A single phenylalanine gives this site its character: an exposed aromatic ring at the end of a target helix, with a tyrosine just after it and lysines close by. The target is an ankyrin repeat domain-containing protein from Aphanomyces astaci, and the binder is a small helical protein of 73 residues. Structures and outcomes alike are computed by a model; nothing here is measured.

Target sequence: MKVVMNDRWAMEALHALQHRNPARLKAVFRENPDARINTVVLKRPGGAPFDFAGEGFFDGRAAAWAPTSFDVVKHGDTLVILALRQNDPACASVLVEAGANLQLTNVDYESGISLAWGAYLSLTAAKTKASSALTPHKAAYDALFTHIYPQLQEYHNQIKANVRAELVTLYTTHAPDRLDKIDSQITAFYGNEADLVAKVRAKYSSD

Starting binder sequence: SVEVSEELLEAVRELVKRIDNYEELVLSVRNVIYAFHPEIEEKFRGDWEDISDEDLQEFIQLARNIIEKVRSE

The two are predicted to dock like this:
């Protein structure tokens, strides 16, 4: 949102995020009570994948903290999406406390709540490789999850409802005698329901 | 004979602090058990087509027992 981001508070907030500085980020919102915290990042037409007014804003610093965060800034990212994608739950908590809307999605349909849900699942499997990348920040993630738990719960309920509807469709079409197995299957795949759907699709895709 | 390690108990302690709904807590603790005991995960997610209701209830009861152990510390 550099060229189209005319508000100084937004450039200061992006700078605080880039430097992983939750105290400065909190100060930005304290100093700017009218800040539109749900302002999105917009890429320049025809520019590099990530382009802001002030062009050096994300260059060498983004590379220093994570190779993927510089390359994964997407059209429509909110500040809380940026914080969570760069593995910064402390900054994410500041944004949530300041009123960030976790439901807003970028061009790829990613949202603050979907990224937080992914981190939540990774941290509940304490010995997996994915959780080891998040583990140094576990205390800050736990604080975030406690604050946003009702939204995590509602997001998971939406996933389960969508999975259930898809399983009903698949079994009605291919194996109606298995409709009574759906609830046990969803229960067994709690927190990993997308994998269940993938397995059922794969079973019937060659039929 | 499911081995309940201290690392497993620590993960469950964090869930107990976070999750107020008991049914959801039980389901979340089962995911911790899967992470520490891949053979249990294979039983229910590998053989997903014909999950035994009796085996699933025994697994749920194991999760309940671990929660009560943590709450009684």
């Amino acid at each position: 949102m550099k060229v189209v981001m005319n508000d100084r508070w937004a450039m200061e907030a992006l700078h605080a995020l880039q430097h992983r500085n939750p105290a400065r980020l909190k100060a930005v919102f304290r100093e700017n009570p009218d800040a539109r915290i749900n302002t999105v990042v917009l890429k320049r037409p025809g520019g590099a994948p990530f382009d802001f007014a002030g062009e050096g804003f994300f260059d060498g610093r983004a590379a220093a903290w994570a190779p993927t965060s510089f390359d994964v800034v997407k059209h429509g990212d909110t500040l809380v999406i940026l914080a969570l994608r760069q593995n910064d739950p402390a900054c994410a908590s500041v944004l949530v406390e300041a009123g960030a809307n976790l439901q807003l999605t970028n061009v790829d349909y990613e949202s603050g709540i979907s990224l937080a849900w992914g981190a939540y699942l990774s941290l509940t499997a304490a010995k997996t490789k994915a959780s080891s990348a998040l583990t140094p920040h576990k205390a800050a993630y736990d604080a975030l999850f406690t604050h946003i738990y009702p939204q995590l719960q509602e997001y998971h309920n939406q996933i389960k409802a969508n999975v259930r509807a898809e399983l009903v469709t698949l079994y009605t079409t291919h194996a109606p005698d298995r409709l009574d197995k759906i609830d046990s299957q969803i229960t067994a795949f709690y927190g990993n329901e997308a994998d269940l759907v993938a397995k059922v699709r794969a079973k019937y895709s060659s039929d | 004979s499911v081995e309940v390690s201290e690392e497993l108990l620590e993960a469950v302690r964090e869930l107990v602090k976070r999750i107020d709904n008991y049914e959801e807590l039980v389901l979340s603790v089962r995911n911790v058990i899967y992470a520490f005991h891949p053979e249990i995960e294979e039983k229910f997610r590998g053989d997903w087509e014909d999950i035994s209701d009796e085996d699933l209830q025994e697994f749920i009861q194991l999760a309940r027992n671990i929660i009560e152990k943590v709450r009684s510390e």

The phenylalanine is target Phe189, and its neighbor is Tyr190. In the starting model, binder Arg45 and Trp48, both on helix 3, cover Phe189. Binder Arg30, Asn31 and Tyr34 on helix 2 hydrogen-bond to the target's backbone between Thr187 and Tyr190. At the far edge, binder Arg18 on helix 1 forms a salt bridge with target Asp142.

The first variant carries four replacements: R18P, E24V, F36W and D50E. Arg18 pairs with target Asp142 and lies against Tyr120 and Phe145. Glu24, on helix 2, hydrogen-bonds to Tyr149 and Gln153; Phe36 covers Ala126 and Lys127; Asp50, on helix 3, pairs with Arg178. The predicted affinity of this variant, set against the starting design, comes out far behind, so the start stays in place. Pro18 keeps only a faint touch on Asp142 and Thr146, Val24 rests on Tyr149, and Trp36 finds no steady contact, while Glu50 keeps the salt bridge. Proline cannot replace arginine's charge, which probably contributes, though the four effects are not separated.

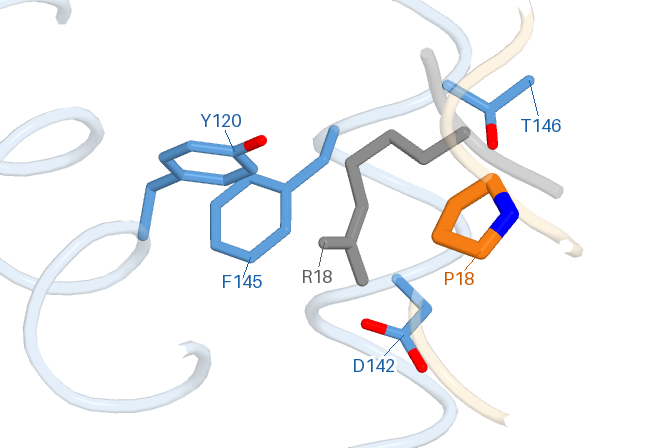
Close-up of R18P beside target Tyr120, Asp142, Phe145 and Thr146, with the old side chain gray, the new one orange and the target's residues blue. Each close-up shows one of several predicted models, with close polar atoms joined by dashes; the text counts only contacts that most of the models share.

The next variant combines E24I, Y34F, F36Y and R45E. Tyr34 hydrogen-bonds to the backbone of target Ala188, and Arg45 does the same at Ala188 and Tyr190 while lying over Phe189. Glu24 and Phe36 have the contacts already described. By the model's estimate, this set appears to compromise binding severely, and it is dropped. No bound arrangement is predicted with confidence, so there are no new contacts to read. Y34F removes a polar hydroxyl and R45E reverses a charge; either could plausibly hurt, but the bundle cannot say which does.

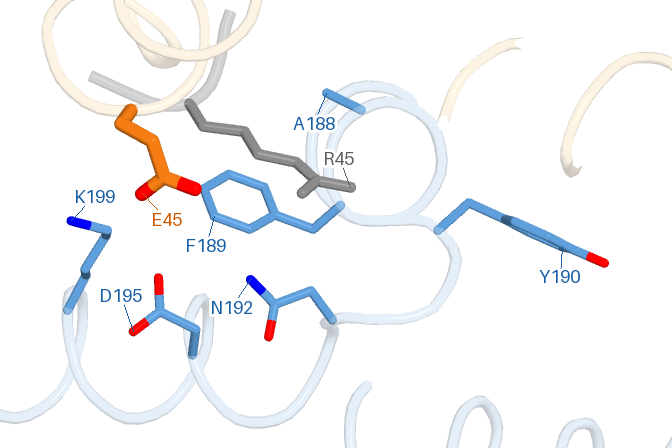
Close-up of R45E laid onto the earlier design's pose, near target Ala188, Phe189, Tyr190 and Lys199.

Now a single replacement, R30Q, in the middle of helix 2. Arg30 hydrogen-bonds to the backbone of target Thr187 and rests against that residue. If R30Q is engineered into this binder, the target is predicted to find it a tighter partner, and the replacement is carried forward. Yet Gln30 makes only a slight contact with Thr187 in the model. The contacts do not explain the gain; a neutral side chain may simply be easier to bury here than a charged one.

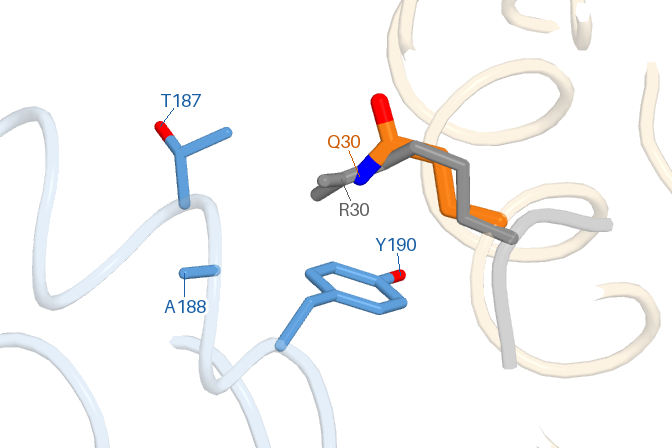
Close-up of R30Q beside target Thr187, Ala188 and Tyr190.

W48F comes next, on helix 3. Trp48 lies across target Phe189, Lys199, Val200 and Lys203, and its backbone hydrogen-bonds to Gln185. It is W48F whose consequences for binding are predicted here: binding holds, about level with the best design so far, which is kept unchanged. Phe48 still covers Phe189, Lys199 and Val200, and adds Gln185 and Leu196. The smaller aromatic ring apparently fills the same greasy patch well enough.

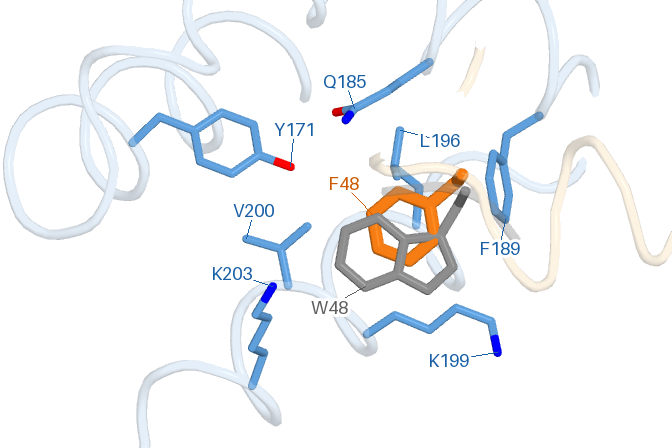
Close-up of W48F against target Gln185, Phe189, Leu196, Lys199, Val200 and Lys203.

W48F returns, now joined by L56Y and I60L on helix 4. Leu56 rests on target Ser184 and Thr187; Ile60 only grazes Thr187. Scored as a set by the model, the verdict is a gain, and all three replacements are carried forward. Phe48 sits as it did in the single variant. Tyr56 lies against Ser184 and Ala188 and hydrogen-bonds to Thr187 and to the backbone of Thr187 and Ala188, while Leu60 has no steady contact. As W48F alone is about even, the polar hydroxyl of Tyr56 is a likely contributor, though L56Y is not tested alone.

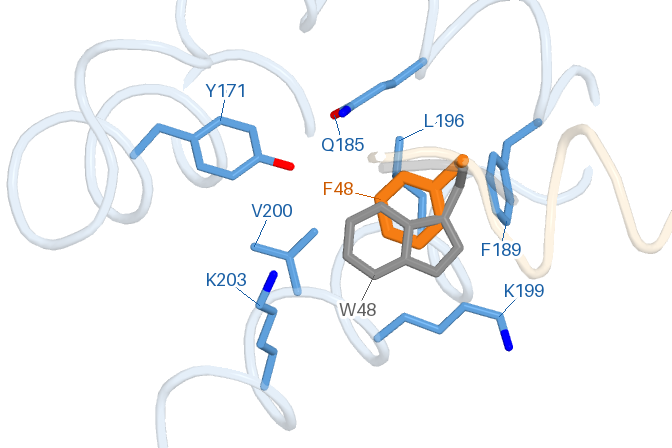
Close-up of W48F, in the variant that also carries L56Y and I60L, against target Gln185, Phe189, Leu196, Lys199 and Val200.

A11W, E24L, L27I and Q30L are made together. Ala11, on helix 1, barely meets target Ala126. Glu24 now hydrogen-bonds to Tyr120 and Tyr149, Leu27 covers Thr187 and Tyr190, and Gln30 now hydrogen-bonds to the backbone of Thr187 and Ala188. The predicted affinity of this variant falls far behind the running best, which stands. Trp11 covers Ala126, Leu24 reaches Tyr149 and Tyr190, and Ile27 keeps only Tyr190. Leu30 can form no side-chain hydrogen bond and merely brushes Thr187, a plausible part of the loss, but not an isolated one.

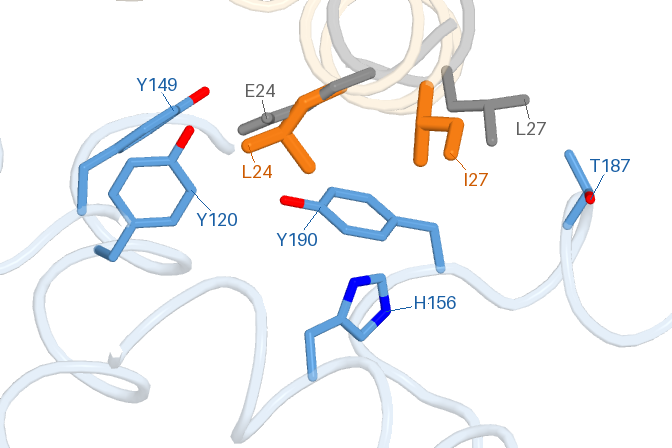
Close-up of E24L and L27I near target Tyr120, Tyr149, His156, Thr187 and Tyr190.

Another set follows: R18K, N31S, Y34D and F44P. Arg18 pairs with target Asp142 and hydrogen-bonds to the backbone of Leu123, despite lying near the like-charged Lys138. Asn31 and Tyr34 hydrogen-bond to the backbone of Tyr190 and Ala188 respectively, and Phe44, on helix 3, lightly touches Ala188 and Phe189. By the model's estimate, the set appears to compromise binding badly, and none of it is kept. The complex is not predicted with confidence. R18K preserves charge, so the trouble may lie more with the other three, where side chains shrink, turn acidic or become proline.

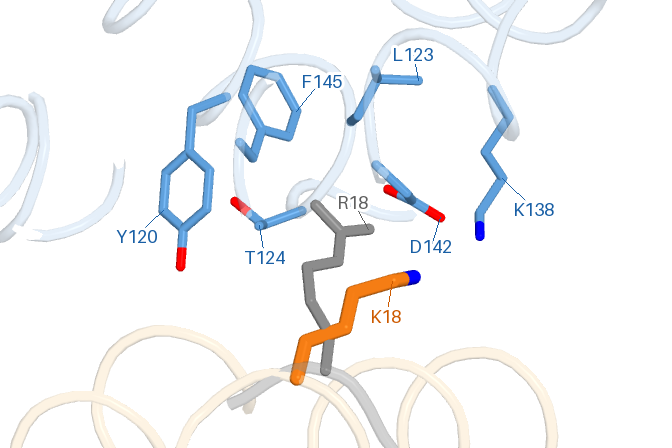
Close-up of R18K laid onto the earlier design's pose, near target Leu123, Lys138 and Asp142.

R45I, I51A and Y56R come as a trio. Arg45 still bonds to the backbone of target Ala188 and Tyr190 and covers Phe189; Ile51, in the loop before helix 4, grazes Lys181; Tyr56 has its hydrogen bonds around Thr187. If these are engineered into this binder, the target is predicted to find it a far looser partner, so the best design so far remains. Ile45 keeps Phe189 but loses both hydrogen bonds, Ala51 reaches nothing steadily, and Arg56 only skims Ser184 and Ala188. Lost polar contacts at 45 and 56 are the likely reason, with their shares unknown.

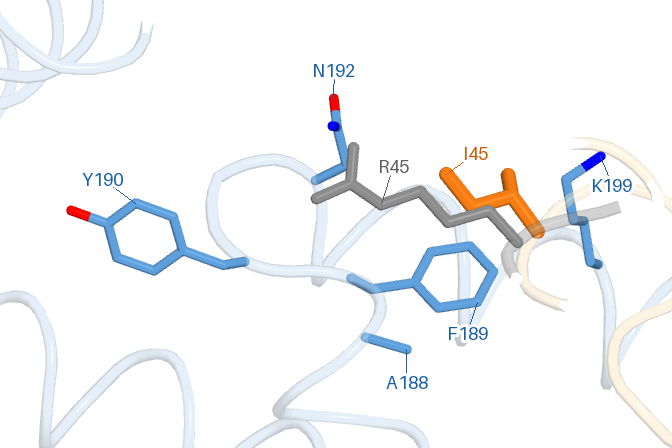
Close-up of R45I over target Ala188, Phe189 and Tyr190.

L15S, F36Y and Y56W are next. Leu15, on helix 1, rests on target Thr124; Phe36 now only grazes Ala126; Tyr56 keeps its hydrogen bonds. It is this trio whose consequences are predicted here: binding worsens, and the best design so far is unchanged. Ser15 finds no steady contact, and Tyr36 lies against Lys129. Trp56 covers Ser184, Thr187 and Ala188 but makes none of tyrosine's hydrogen bonds, which suggests that an aromatic ring alone is not enough there.

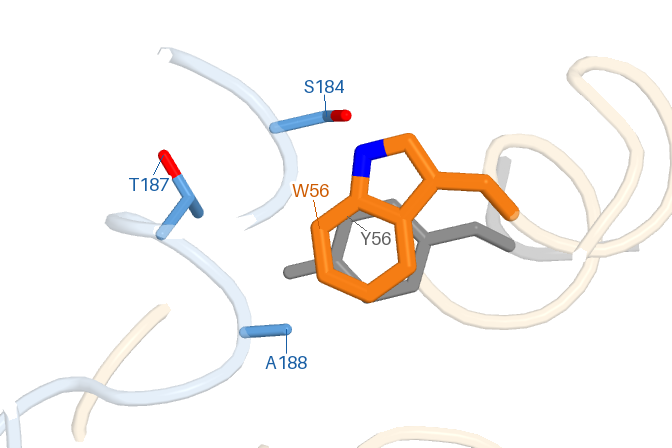
Close-up of Y56W against target Ser184, Thr187 and Ala188.

R45A stands alone, so position 45 can be read directly. Arg45 has the same two backbone partners, Ala188 and Tyr190, and the same cover over Phe189. Scored by the model, R45A earns a verdict of loss, and Arg45 stays. Ala45 still touches Phe189, but the hydrogen bonds are gone. That fits a side chain too small and too nonpolar to replace them.

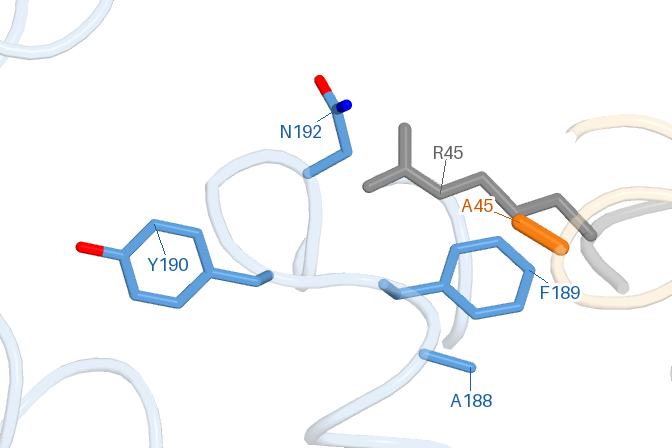
Close-up of R45A beside target Ala188, Phe189 and Tyr190.

D20P, also alone, changes the loop between helices 1 and 2. Asp20 has no steady contact with the target. The predicted affinity of the D20P variant comes out about even with the running best, and the replacement is not adopted. Pro20 gains a contact with target Tyr149, a reasonable match of nonpolar ring to aromatic ring, but evidently a modest one.

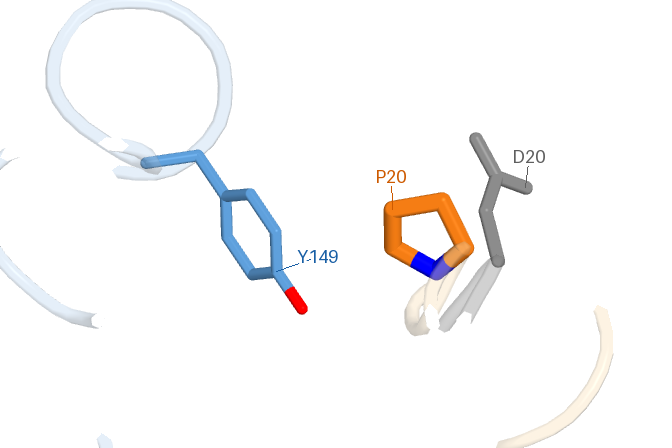
Close-up of D20P beside target Tyr149.

N31D, Y34I and D53S are tried together. Asn31 and Tyr34 hydrogen-bond to the backbone of target Tyr190 and Ala188, and Asp53, on helix 4, forms a salt bridge with Lys181. By the model's estimate, the trio appears to compromise binding heavily, and the best design so far holds its place. The bound arrangement is again uncertain. Serine cannot supply aspartate's charge, and isoleucine cannot hydrogen-bond through its side chain, so several anchors may be failing at once.

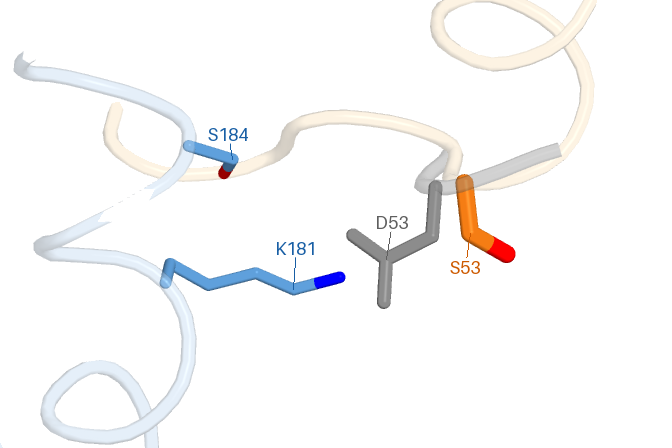
Close-up of D53S laid onto the earlier design's pose, near target Lys181 and Ser184.

D20P comes back with E24L, F36Y and F59L. Asp20 touches nothing steadily, Glu24 hydrogen-bonds to target Tyr120 and Tyr149, Phe36 grazes Ala126, and Phe59, on helix 4, has no steady contact. If all four are engineered into this binder, the target is predicted to find it a tighter partner, and the whole set is carried forward. Pro20 rests on Tyr149, Leu24 on His156 and Tyr190, and Tyr36 on Ala126; Leu59 still touches nothing steadily. Since D20P alone is about even, the gain likely needs its companions, perhaps through Leu24's nonpolar contact with Tyr190.

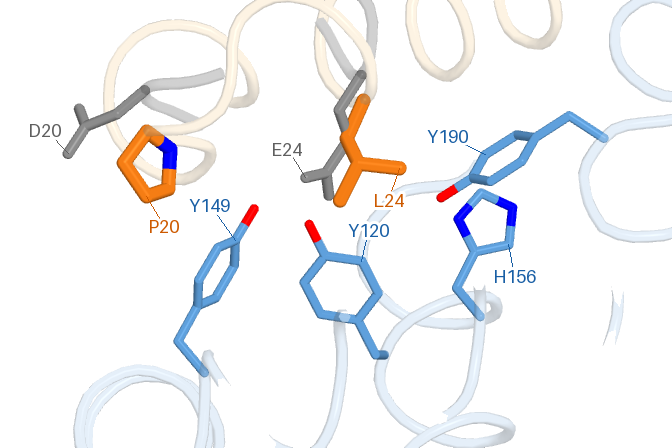
Close-up of D20P and E24L near target Tyr120, Tyr149, His156 and Tyr190.

N31H is a lone replacement on helix 2. Asn31 hydrogen-bonds to the backbone of target Tyr190. It is N31H whose consequences are predicted here: binding worsens by a large margin, and Asn31 is retained. His31 lies against Ala125 instead, and the contact with Tyr190 disappears. The bulkier ring probably does not fit the role of the compact amide, and several neighboring contacts fade too.

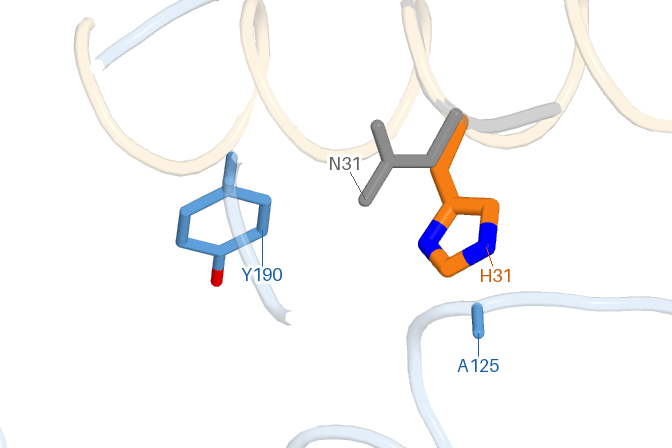
Close-up of N31H beside target Ala125 and Tyr190.

R18Y, N21K and Q30W are combined. Arg18 pairs with target Asp142 and bonds to the backbone of Leu123, Asn21 in the loop after helix 1 rests on Tyr149, and Gln30 bonds to the backbone of Thr187 and Ala188. Scored as a set by the model, the verdict is a heavy loss, and nothing is adopted. No binding pose is predicted with confidence. Tyrosine gives up the charge facing Asp142, and tryptophan is much larger than glutamine; either may matter.

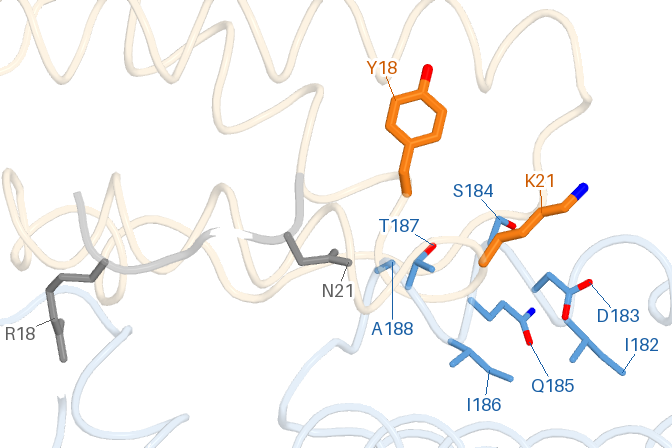
Close-up of R18Y and N21K laid onto the earlier design's pose, with target Ser184, Gln185, Thr187 and Ala188 drawn.

R45H returns to helix 3 alone. Arg45 covers target Phe189 and bonds to the backbone of Ala188 and Tyr190, while its own backbone bonds to Lys199. The predicted affinity of the R45H variant comes out about even with the running best, which keeps its arginine. His45 still covers Phe189 and bonds to the backbone of Ala188, though not of Tyr190. Being both aromatic and polar, it plausibly preserves enough of arginine's role.

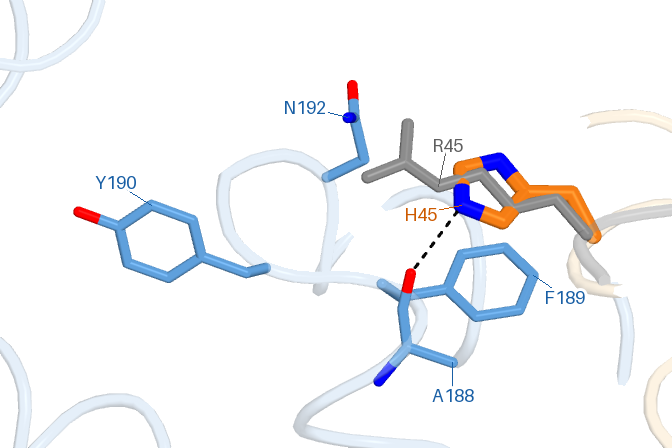
Close-up of R45H beside target Ala188, Phe189 and Tyr190.

I19H, R45F and I51Q form one more trio. Ile19, in the loop after helix 1, rests on target Thr124; Arg45 has the contacts just given; Ile51 grazes Lys181. By the model's estimate, the trio appears to compromise binding, and the best design so far is kept. His19 bonds to Tyr120 and touches Thr124, and Gln51 still only grazes Lys181. Phe45 covers Phe189 and Asn192 but loses the backbone hydrogen bonds, a likely though unisolated cost.

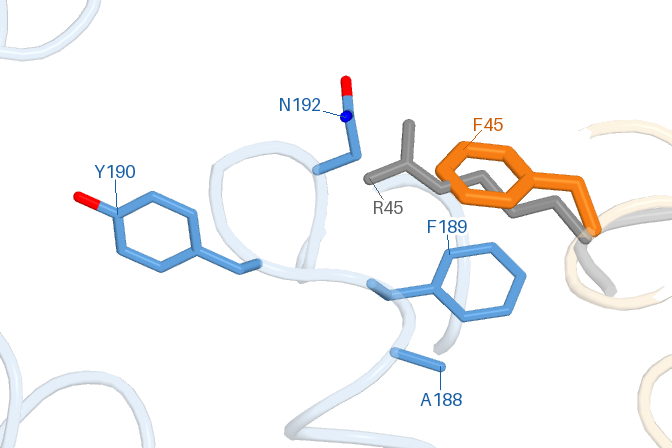
Close-up of R45F beside target Phe189, Tyr190 and Asn192.

The overall best is therefore the design formed by D20P, E24L, F36Y and F59L on top of R30Q, W48F, L56Y and I60L. It is predicted to bind far better than the start.

Final binder sequence: SVEVSEELLEAVRELVKRIPNYELLVLSVQNVIYAYHPEIEEKFRGDFEDISDEDYQELLQLARNIIEKVRSE

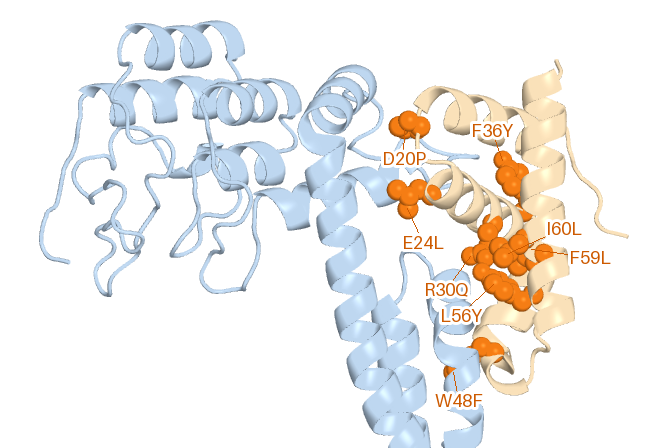
The whole final complex, target pale blue and binder pale orange, with the side chains that differ from the start shown as orange spheres.

What this target wants, as far as the predictions go, is a nonpolar cover over Phe189 combined with polar side chains that reach the nearby backbone. Position 48 favors an aromatic, and phenylalanine serves about as well as tryptophan. Position 45 favors a side chain that both covers Phe189 and hydrogen-bonds: arginine or histidine, rather than alanine, with isoleucine and phenylalanine also doubtful from mixed sets. Position 31 favors asparagine; histidine alone is costly, and serine and aspartate appear only in losing sets. Tyr34 is best kept, since every set that replaces it loses, though none isolates it.

At position 30, glutamine is preferred to arginine, while leucine and tryptophan look risky. Tyrosine suits position 56, where its hydrogen bonds accompany a gain and their absence accompanies losses. Leucine at 24 appears in both a winning and a losing set, so its value depends on context. Proline at 20 is tolerated rather than clearly helpful. Around the edge, the predictions favor keeping Arg18 opposite Asp142 and Asp53 opposite Lys181, with the caution that neither is tested alone. The main thing to avoid is giving up hydrogen bonds to the backbone from Thr187 to Tyr190 for bulk or greasiness alone.